# Side-chain edits in a minibinder for an Arthrobacter universal stress protein

The target is a universal stress protein from an unclassified Arthrobacter.

Target sequence: MVQSQQPLLVAVYPGQPPAVVAEAAHLATAMNCPLVCAYANPTRYPVTESLDGSVDSAPLDPDFMDDDGDTFPVKLAARLGKQLDPLHVQWRALLLAGDAAAALARCAEIIHPSMIVIGTSTDNHSPLHKILSRSVAVKLARAQRCSVLVVPVHHAAQAQDGQ

Starting binder sequence: HEIERLLKEYKKKLKEVLPSQLPVIRKILEERGQTTEEDEKRFIERVIKKGLPLHKEKIEKRLEEERKAQ

Folding the sequences together gives this model.
Amino acid sequence: MVQSQQPLLVAVYPGQPPAVVAEAAHLATAMNCPLVCAYANPTRYPVTESLDGSVDSAPLDPDFMDDDGDTFPVKLAARLGKQLDPLHVQWRALLLAGDAAAALARCAEIIHPSMIVIGTSTDNHSPLHKILSRSVAVKLARAQRCSVLVVPVHHAAQAQDGQ
Amino acid sequence: HEIERLLKEYKKKLKEVLPSQLPVIRKILEERGQTTEEDEKRFIERVIKKGLPLHKEKIEKRLEEERKAQ
């Protein structure tokens, strides 16, 4: 059958409305390609990029060491698995660091996704994750040779995650 | 020395990346009552200084893995 060439790259973060990943998974299924779920940790900065698009990072705050910062957040990975595994889409988690727009742009230069998927919502529980916004979508589209899909967040999902 | 050259290149890259994270840095400093431009400069200098030994270790590991893969 058809051999998948390019993944879809979806920006994920703790507390994100599930609709964003759901839309990305439906598109990846329709396009018969794998899905890369990338989280850019804003409390760390990137040091080294690997060929798979992942990033080694260090804590931005030199007086604070996060023991888990070098690994993809366990709770986020579990939530993604619960959502994506029943859909039978090929997916993987990818840990990035730094400003979300910059991290996604650099990742795209390495893995060459056909499309980058992001949400419009900045409504999460962490103030440090408020940087994913509509302006990020415009910056990515101007910097990339691939399409950027912005998924609107519907009210019901946002109200449930906003608690 | 190859390691020293790579560290210099990574330090240059860090200076390129850190400006996009200034809002996060300023938030950390604000929580500490450190709001001056000099406070920000000192913070960035400390980020680079503390990060270099950790990055050297990671660079050495990567180079050794590349050697073994060949």

Every structure and binding outcome described here is computed rather than measured.

## 1. Tyr10Ser/Arg46Phe

The Tyr10Ser/Arg46Phe design is predicted to associate far less readily than the parent sequence, initially the starting binder. Tyr10, in the binder's first helix, only grazes target Val47, while Arg46, in the second, lies against target Pro62 and forms a salt bridge with Asp63. Phenylalanine cannot make that bridge, but the variant has no reliable pose from which to apportion blame.

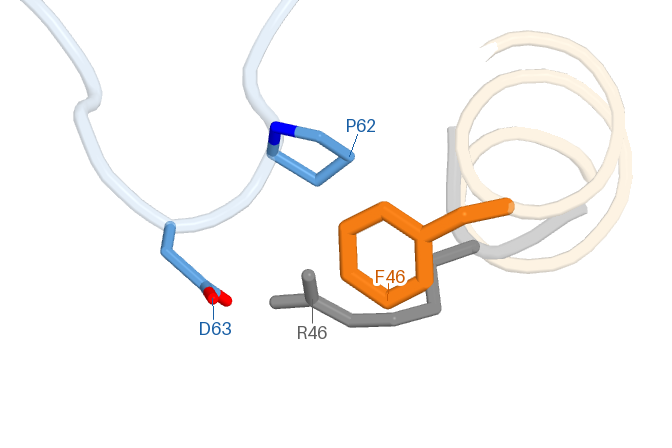
Arg46Phe beside target Pro62 and Asp63, with the old side chain gray, the new one orange and target residues blue. The close-ups each come from a single predicted structure, whose polar contacts are dashed; the text goes by what most predictions agree on, which may be fewer bonds.

## 2. Lys13Leu/Leu14Gln/Leu18Gln/Arg46Lys

The likely effect of Lys13Leu/Leu14Gln/Leu18Gln/Arg46Lys is a large loss in predicted affinity. In the parent sequence, Lys13 pairs with target Glu49, Leu14 rests on target Tyr45, and Leu18 brushes Tyr45 and Leu60. No dependable pose emerges. Lysine preserves the charge at position 46, so suspicion falls more on the lost Lys13 charge or the polar replacements for the leucines.

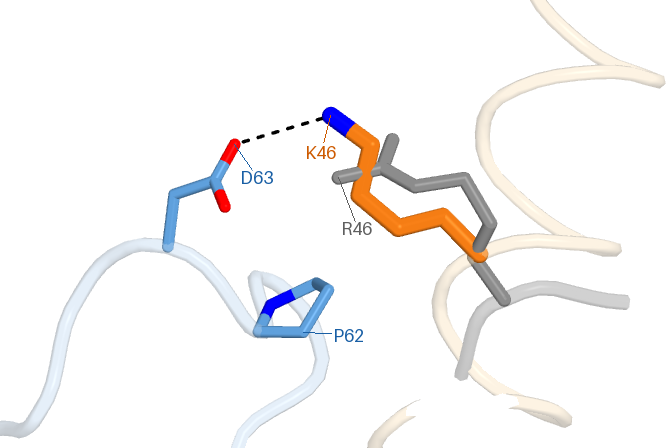
Arg46Lys with target Pro62 and Asp63.

## 3. Lys13Arg/Gln21Leu

Grafting Lys13Arg/Gln21Leu onto the parent sequence loosens its modelled grip and leaves its placement uncertain. Binder Gln21 hydrogen-bonds to the backbone of target Pro42 and Arg44 while nestling against Tyr45, Leu60 and Gly98. Leucine has no amide with which to make these bonds, making it a likelier cause than the charge-conserving edit at position 13.

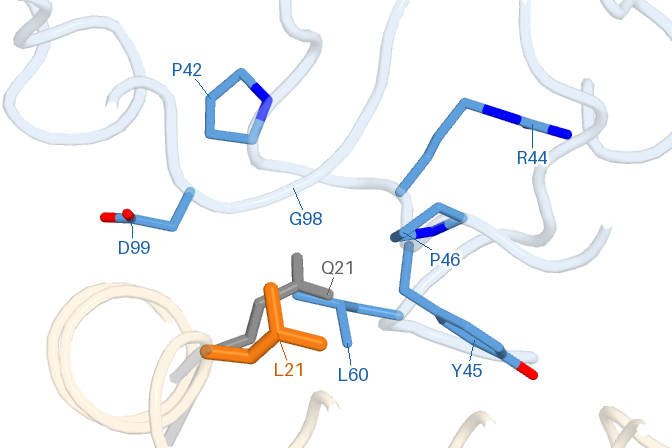
Gln21Leu among target Pro42, Arg44, Tyr45, Leu60 and Gly98.

## 4. Gln21Tyr/Lys27Trp/Ile28Arg/Phe43Val

After Gln21Tyr/Lys27Trp/Ile28Arg/Phe43Val, the binder is expected to lose much of its affinity. Lys27 is marginal to the interface, but Ile28 contacts target Asp61, and Phe43 covers the target loop from Leu60 to Pro62. The edits shrink that cover and replace the Gln21 amide with a bulky ring. Either could explain why no convincing pose is found.

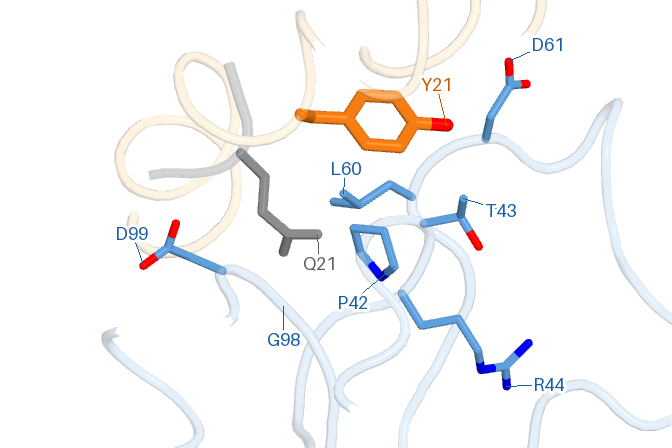
Gln21Tyr near target Pro42, Arg44, Leu60 and Gly98.

## 5. Lys13Ala/Ser20Gln/Arg32Lys/Lys50His

The Lys13Ala/Ser20Gln/Arg32Lys/Lys50His design is predicted to associate about as readily as the parent sequence, which is retained. Lys32 keeps the salt bridges to target Asp61 and Asp63, and His50 still lies on target Pro62. Ala13 gives up the bridge to target Glu49, Gln20 only skims target Asp99, where serine packed, and binder Gln21 loses contact with target Tyr45. The Glu49 bridge thus appears dispensable here.

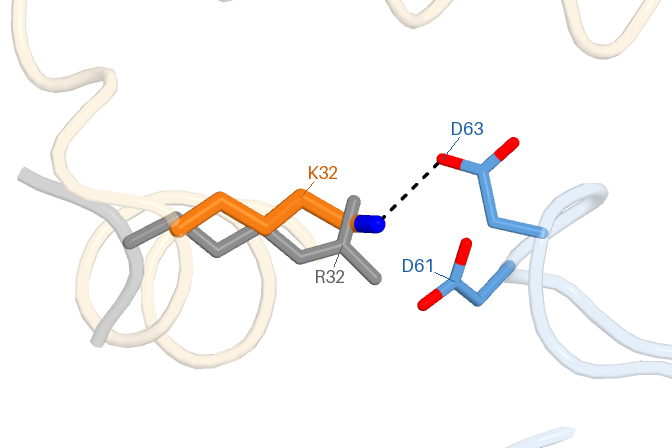
Arg32Lys with target Asp61 and Asp63.

## 6. Val24Ala/Arg62Phe

Val24Ala/Arg62Phe probably brings a loss in predicted affinity. Binder Val24 packs against target Leu60, and Arg62, late in the second helix, against target Thr48. Alanine would offer the leucine less hydrophobic surface, but with both edits present and no trustworthy pose, their effects cannot be separated.

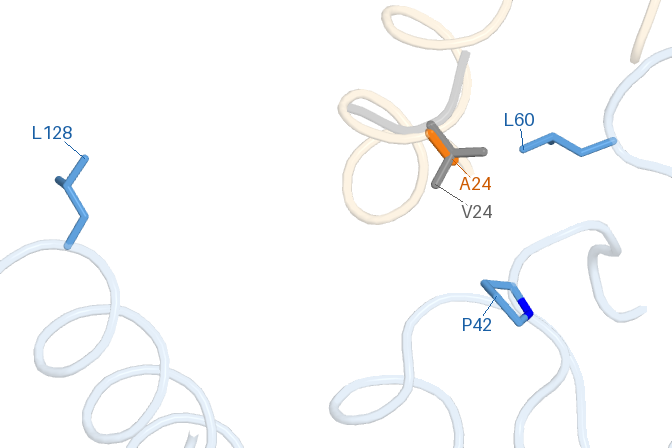
Val24Ala near target Pro42, Leu60 and Leu128.

## 7. Phe43Leu

Introducing Phe43Leu greatly loosens the modelled grip of the parent sequence. The binder's phenyl ring spans target Leu60, Asp61 and Pro62, and this edit alone leaves the complex without a reliable pose. Since leucine is also hydrophobic, the ring's size and flat shape presumably matter, either against the loop or in supporting the binder's own fold.

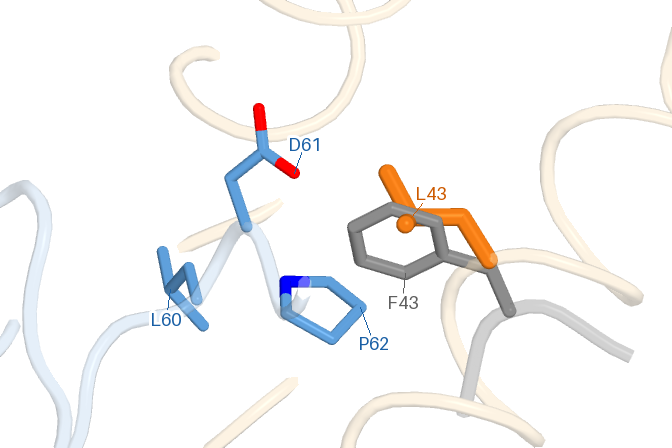
Phe43Leu beside target Leu60, Asp61 and Pro62.

## 8. Lys13His/Leu14Ile/Arg46Asn/Val47Ala

After Lys13His/Leu14Ile/Arg46Asn/Val47Ala, the binder is expected to show parity with the parent sequence, and the edits are not kept. His13 trades the bridge to target Glu49 for hydrogen bonds to the backbone of Pro46 and Val47, while Ile14 stays on target Tyr45. Asn46 hydrogen-bonds to target Asp63, whose salt bridge passes to binder Lys50. Ala47 loses valine's hold on target Tyr45, and binder Gln21 loses its bonds to the target backbone. Gains and losses seem to cancel.

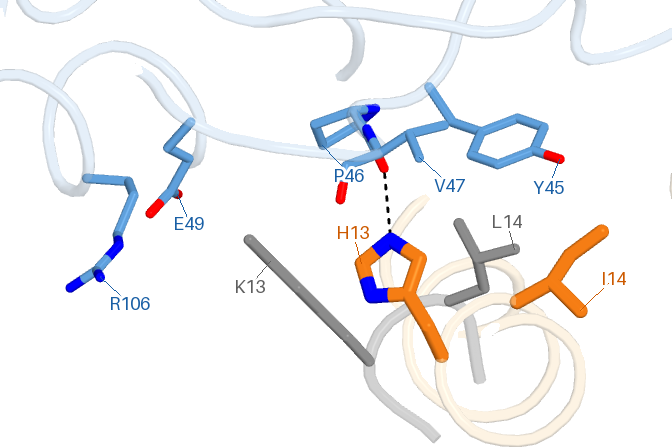
Lys13His and Leu14Ile with target Tyr45, Pro46, Val47 and Glu49.

## 9. Lys13Arg/Leu18Gln/Gln21Arg/Arg46Met

The Lys13Arg/Leu18Gln/Gln21Arg/Arg46Met design is predicted to associate far less readily than the parent sequence, with no settled pose. Arginine can donate hydrogen bonds but may be too long for the space Gln21 occupies beside target Pro42 and Arg44. The polar residue at position 18 and the lost bridge from position 46 to target Asp63 may also contribute.

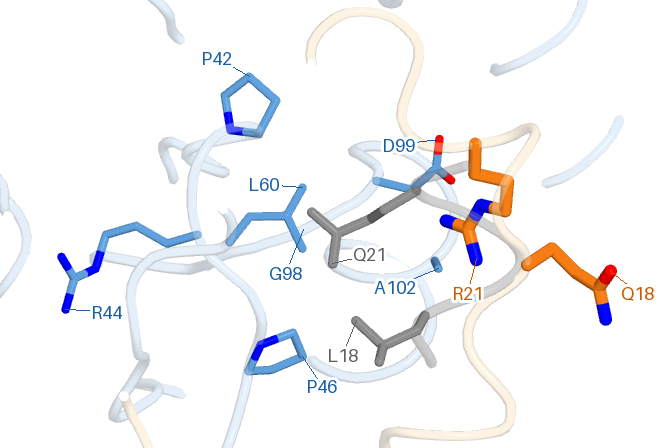
Gln21Arg and Leu18Gln laid onto the parent pose, near target Pro42, Arg44, Leu60 and Asp99.

## 10. Val47Ile

The likely result of Val47Ile is a gain in predicted affinity, and this design becomes the parent sequence. Binder Val47 packs against target Tyr45 and Pro62; isoleucine keeps both contacts and also reaches Leu60. The extra carbon plausibly fills the hydrophobic space between the target's strand and loop. This apparently outweighs losing the backbone hydrogen bond to Tyr45, along with the contacts of binder Phe43 with target Leu60 and binder Lys58 with target Asp56.

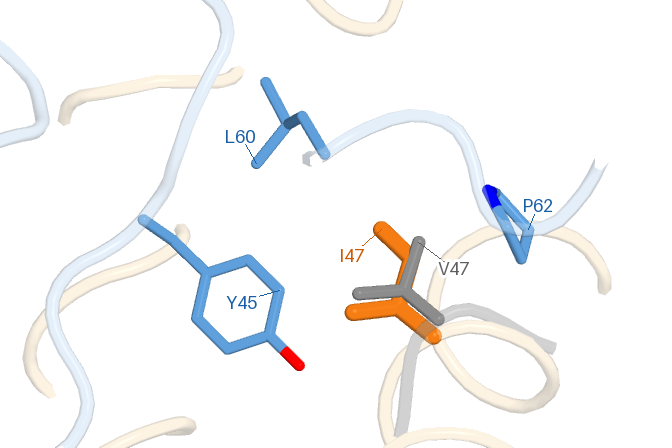
Val47Ile with target Tyr45, Leu60 and Pro62.

## 11. Tyr10Met/Leu14Asp/Val24Phe/Arg46His

Grafting Tyr10Met/Leu14Asp/Val24Phe/Arg46His onto the parent sequence sharply weakens its modelled grip, and no credible pose remains. Binder Tyr10 now hydrogen-bonds to target Tyr45, which methionine's side chain is poorly suited to do. Asp14 would put a charge against that same ring, and Phe24 may crowd target Leu60, where valine fits. No single cause can be identified.

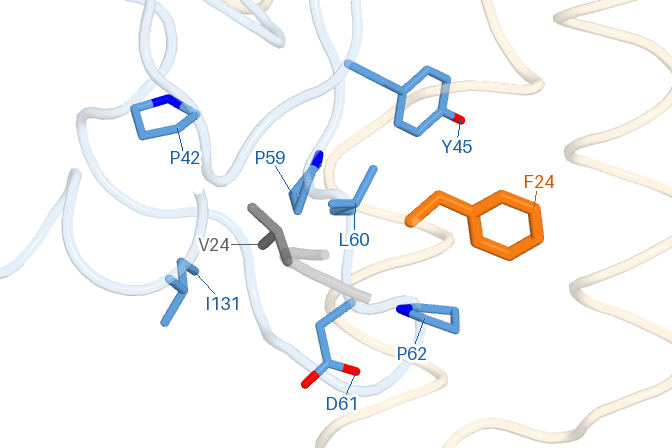
Val24Phe laid onto the parent pose, near target Pro42, Tyr45 and Leu60.

## 12. Gln21Leu/Lys58Leu

After Gln21Leu/Lys58Leu, the binder is expected to show a large loss in affinity, and its position is unresolved. Lys58 makes only glancing contact with target Ser57, whereas Gln21 bonds to the backbone of target Pro42 and Arg44. Leu21 has now accompanied a loss with different partner edits, strengthening the inference that a nonpolar side chain is unsuitable here.

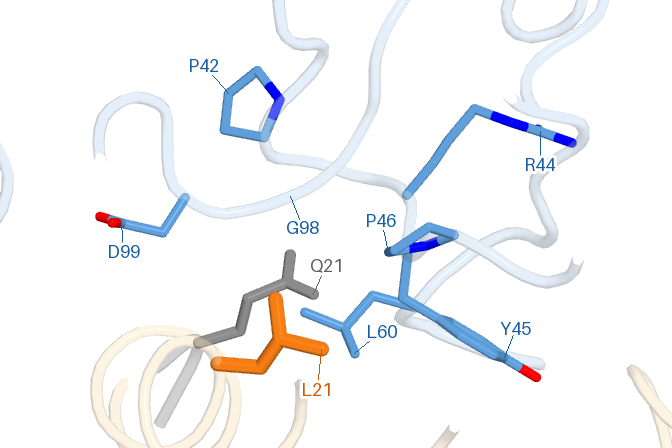
Gln21Leu among target Pro42, Arg44, Tyr45, Leu60 and Gly98.

## 13. Lys27Phe/Arg46His

The Lys27Phe/Arg46His design is predicted to associate less readily than the parent sequence. Position 27 makes no lasting contact before or after. His46 stays on target Pro62 but replaces the salt bridge to Asp63 with a hydrogen bond. Binder Ile28, Arg32 and Phe43 lose contacts with target Asp61, Asp63 and Pro62, respectively, and binder Lys58 pairs with target Asp70 while approaching the like-charged Arg44. The broader loosening along the loop may explain the decline.

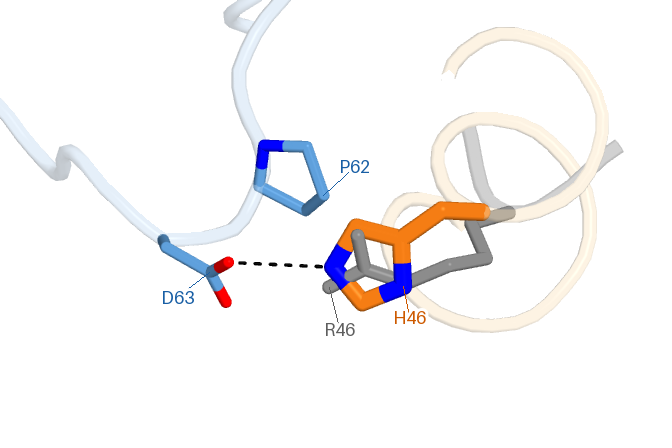
Arg46His with target Pro62 and Asp63.

## 14. Val17Ile/Arg46Gly

Val17Ile/Arg46Gly probably brings a large gain in predicted affinity, and both edits enter the parent sequence. Ile17 keeps valine's contact with target Pro46 and extends to the helical Arg106, while Gly46 abandons target Pro62 and Asp63. Elsewhere, binder Tyr10 bonds to the backbone of target Pro46, Phe43 regains target Leu60, and Leu54 meets target Val47. Binder Lys13, Gln21 and Phe43 lose their respective contacts with target Glu49, Tyr45 and Asp61.

Better hydrophobic seating is a plausible explanation, although neither edit is isolated. The Arg46 salt bridge is evidently not required here, which cautions against blaming earlier losses on its removal alone.

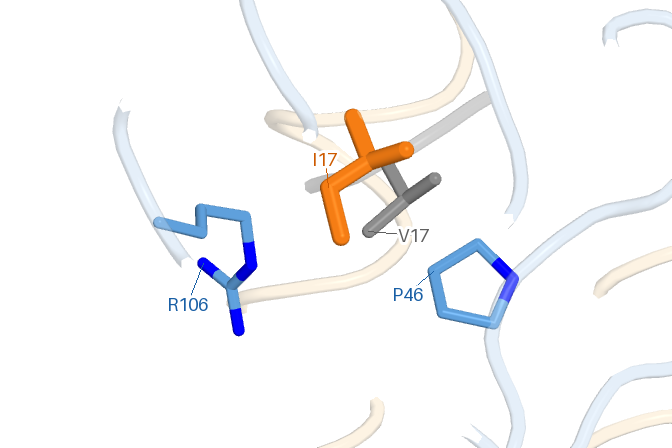
Val17Ile with target Pro46 and Arg106.

## 15. Phe43Ser/Ile47Phe/Gly51Val/His55Leu

Placing Phe43Ser/Ile47Phe/Gly51Val/His55Leu in the parent sequence greatly loosens its modelled grip, leaving no reliable pose. These edits all lie in the second helix. Serine removes the ring from target Leu60, positions 47 and 51 gain bulk beside target Tyr45, and leucine cannot reproduce the hydrogen bonds from His55 to target Thr48 and the Val47 backbone. Any of these changes could be responsible.

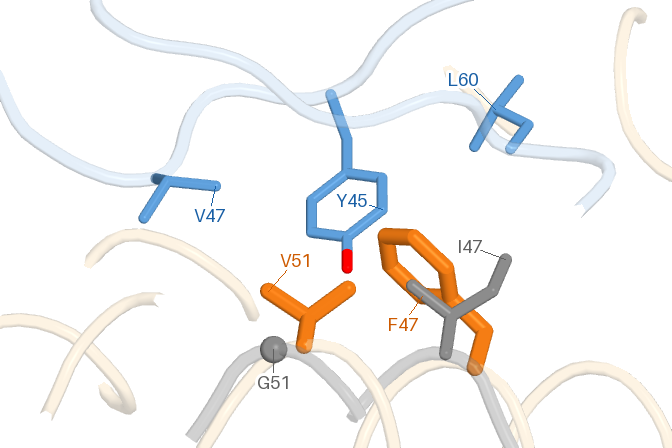
Ile47Phe and Gly51Val laid onto the parent pose, with target Tyr45, Val47 and Leu60.

## 16. Tyr10Lys/Arg32Leu/His55Tyr/Arg62Asp

After Tyr10Lys/Arg32Leu/His55Tyr/Arg62Asp, the binder is expected to lose considerable affinity, and it cannot be placed with confidence. Tyr10, His55 and Arg62 hydrogen-bond to the target backbone at Pro46, Val47 and Glu49, respectively, while Arg32 pairs with target Asp61 and Asp63. The edits probably disturb polar attachments to both strand and loop, and Asp62 may bring a negative charge near target Glu49.

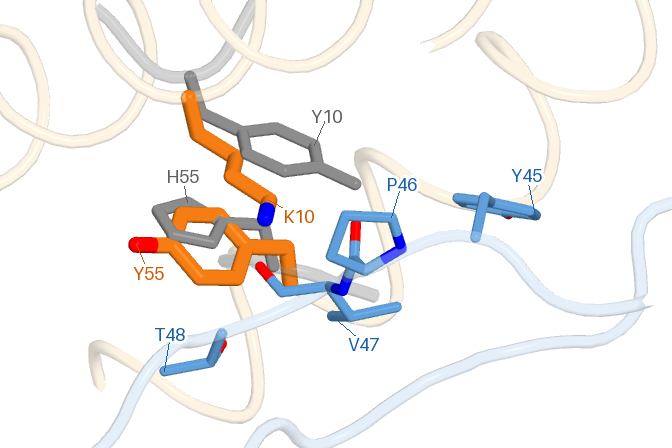
Tyr10Lys and His55Tyr laid onto the parent pose, along target Tyr45, Pro46, Val47 and Thr48.

## 17. Pro19Ala/Lys49Ala/Lys50Arg/Ile59Val

The Pro19Ala/Lys49Ala/Lys50Arg/Ile59Val design is predicted to associate more readily than the parent sequence, and replaces it. Only position 50 steadily touches the target, with arginine resting on Pro62 as lysine did. Binder Lys13 and Phe43 recover their contacts with target Glu49 and Asp61, while binder His55 loses its bond to target Thr48. These contacts do not clearly explain the gain. Alanine favors helices, especially in place of proline, so a steadier binder fold is one possibility.

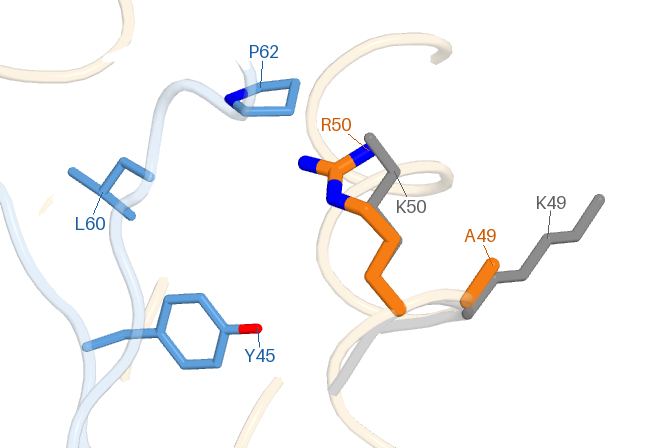
Lys50Arg and Lys49Ala near target Tyr45, Leu60 and Pro62.

## 18. Gly51Phe

The likely effect of Gly51Phe is a large loss in predicted affinity, with no dependable pose. Binder Gly51 makes only faint contact with target Tyr45, but its lack of a side chain may be what lets the second helix approach so closely. Phenylalanine probably has no room, a reading consistent with the loss in design 15, which included valine here.

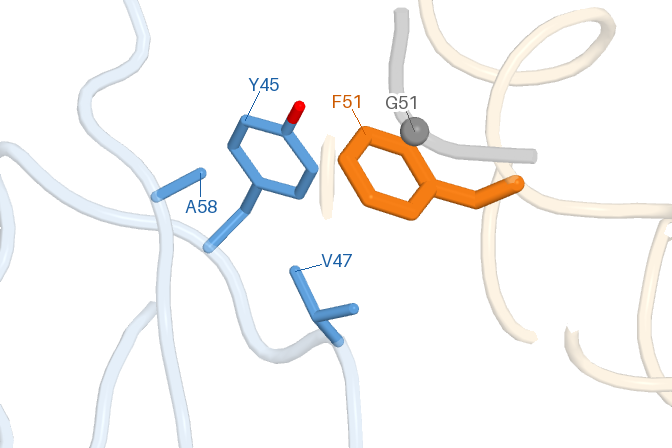
Gly51Phe near target Tyr45, Val47 and Ala58.

## 19. Arg62Phe

Grafting Arg62Phe onto the parent sequence leaves its modelled grip about unchanged, and the edit is not kept. Arginine's hydrogen bond to the backbone of target Glu49 disappears, and phenylalanine finds no lasting contact. That bond therefore seems peripheral. This points toward Val24Ala as the cause of the loss in design 6, although the background differs.

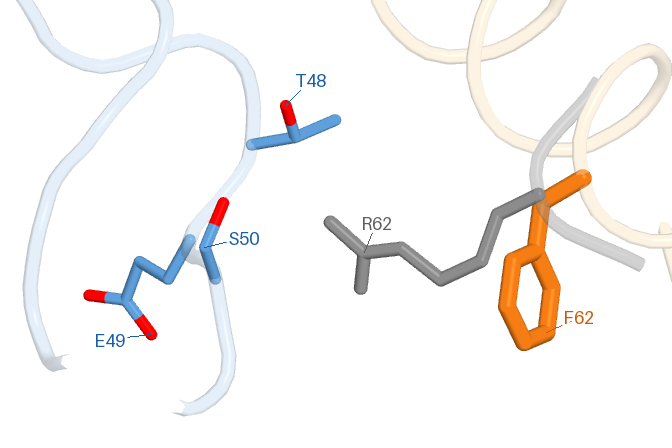
Arg62Phe near target Thr48, Glu49 and Ser50.

## What the predictions favor

The best design overall is design 17, which carries Val17Ile/Pro19Ala/Arg46Gly/Val47Ile/Lys49Ala/Lys50Arg/Ile59Val. It is predicted to bind far better than the starting binder, with a confidently modelled interface.

Final binder sequence: HEIERLLKEYKKKLKEILASQLPVIRKILEERGQTTEEDEKRFIEGIIARGLPLHKEKVEKRLEEERKAQ

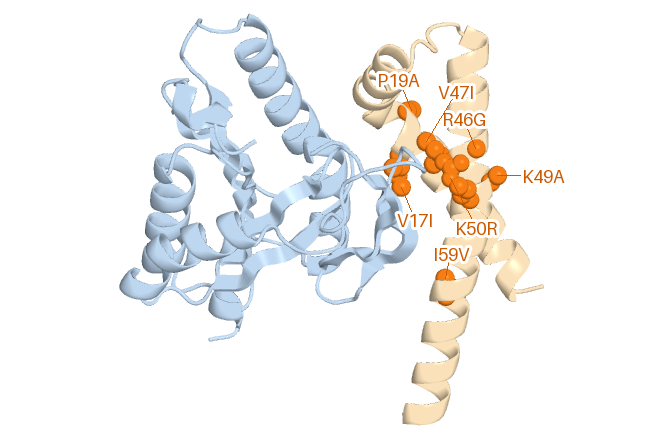
The final complex, with the target pale blue, the binder pale orange and side chains that differ from the start as orange spheres.

The predictions favor closely fitted hydrophobic side chains around target Tyr45, Pro46 and the Leu60 to Pro62 loop. Single edits support phenylalanine at binder position 43, isoleucine at 47 and glycine at 51. Leu14, Val24, Ile25 and Ile28 complete this surface, and Ile17, introduced together with Gly46, extends it to target Arg106.

Polar side chains are favored where they meet the target backbone, notably binder Gln21 at target Pro42 and Arg44, with binder Tyr10 and His55 along the strand, although none is tested alone. A positive residue at binder position 32 suits target Asp61. The polar contacts of binder Lys13, Arg46 and Arg62 appear dispensable.

The predictions argue against shrinking binder Phe43 or adding bulk at position 51 and, less directly, against replacing Gln21, resizing Val24, or putting polar residues in place of Leu14 and Leu18.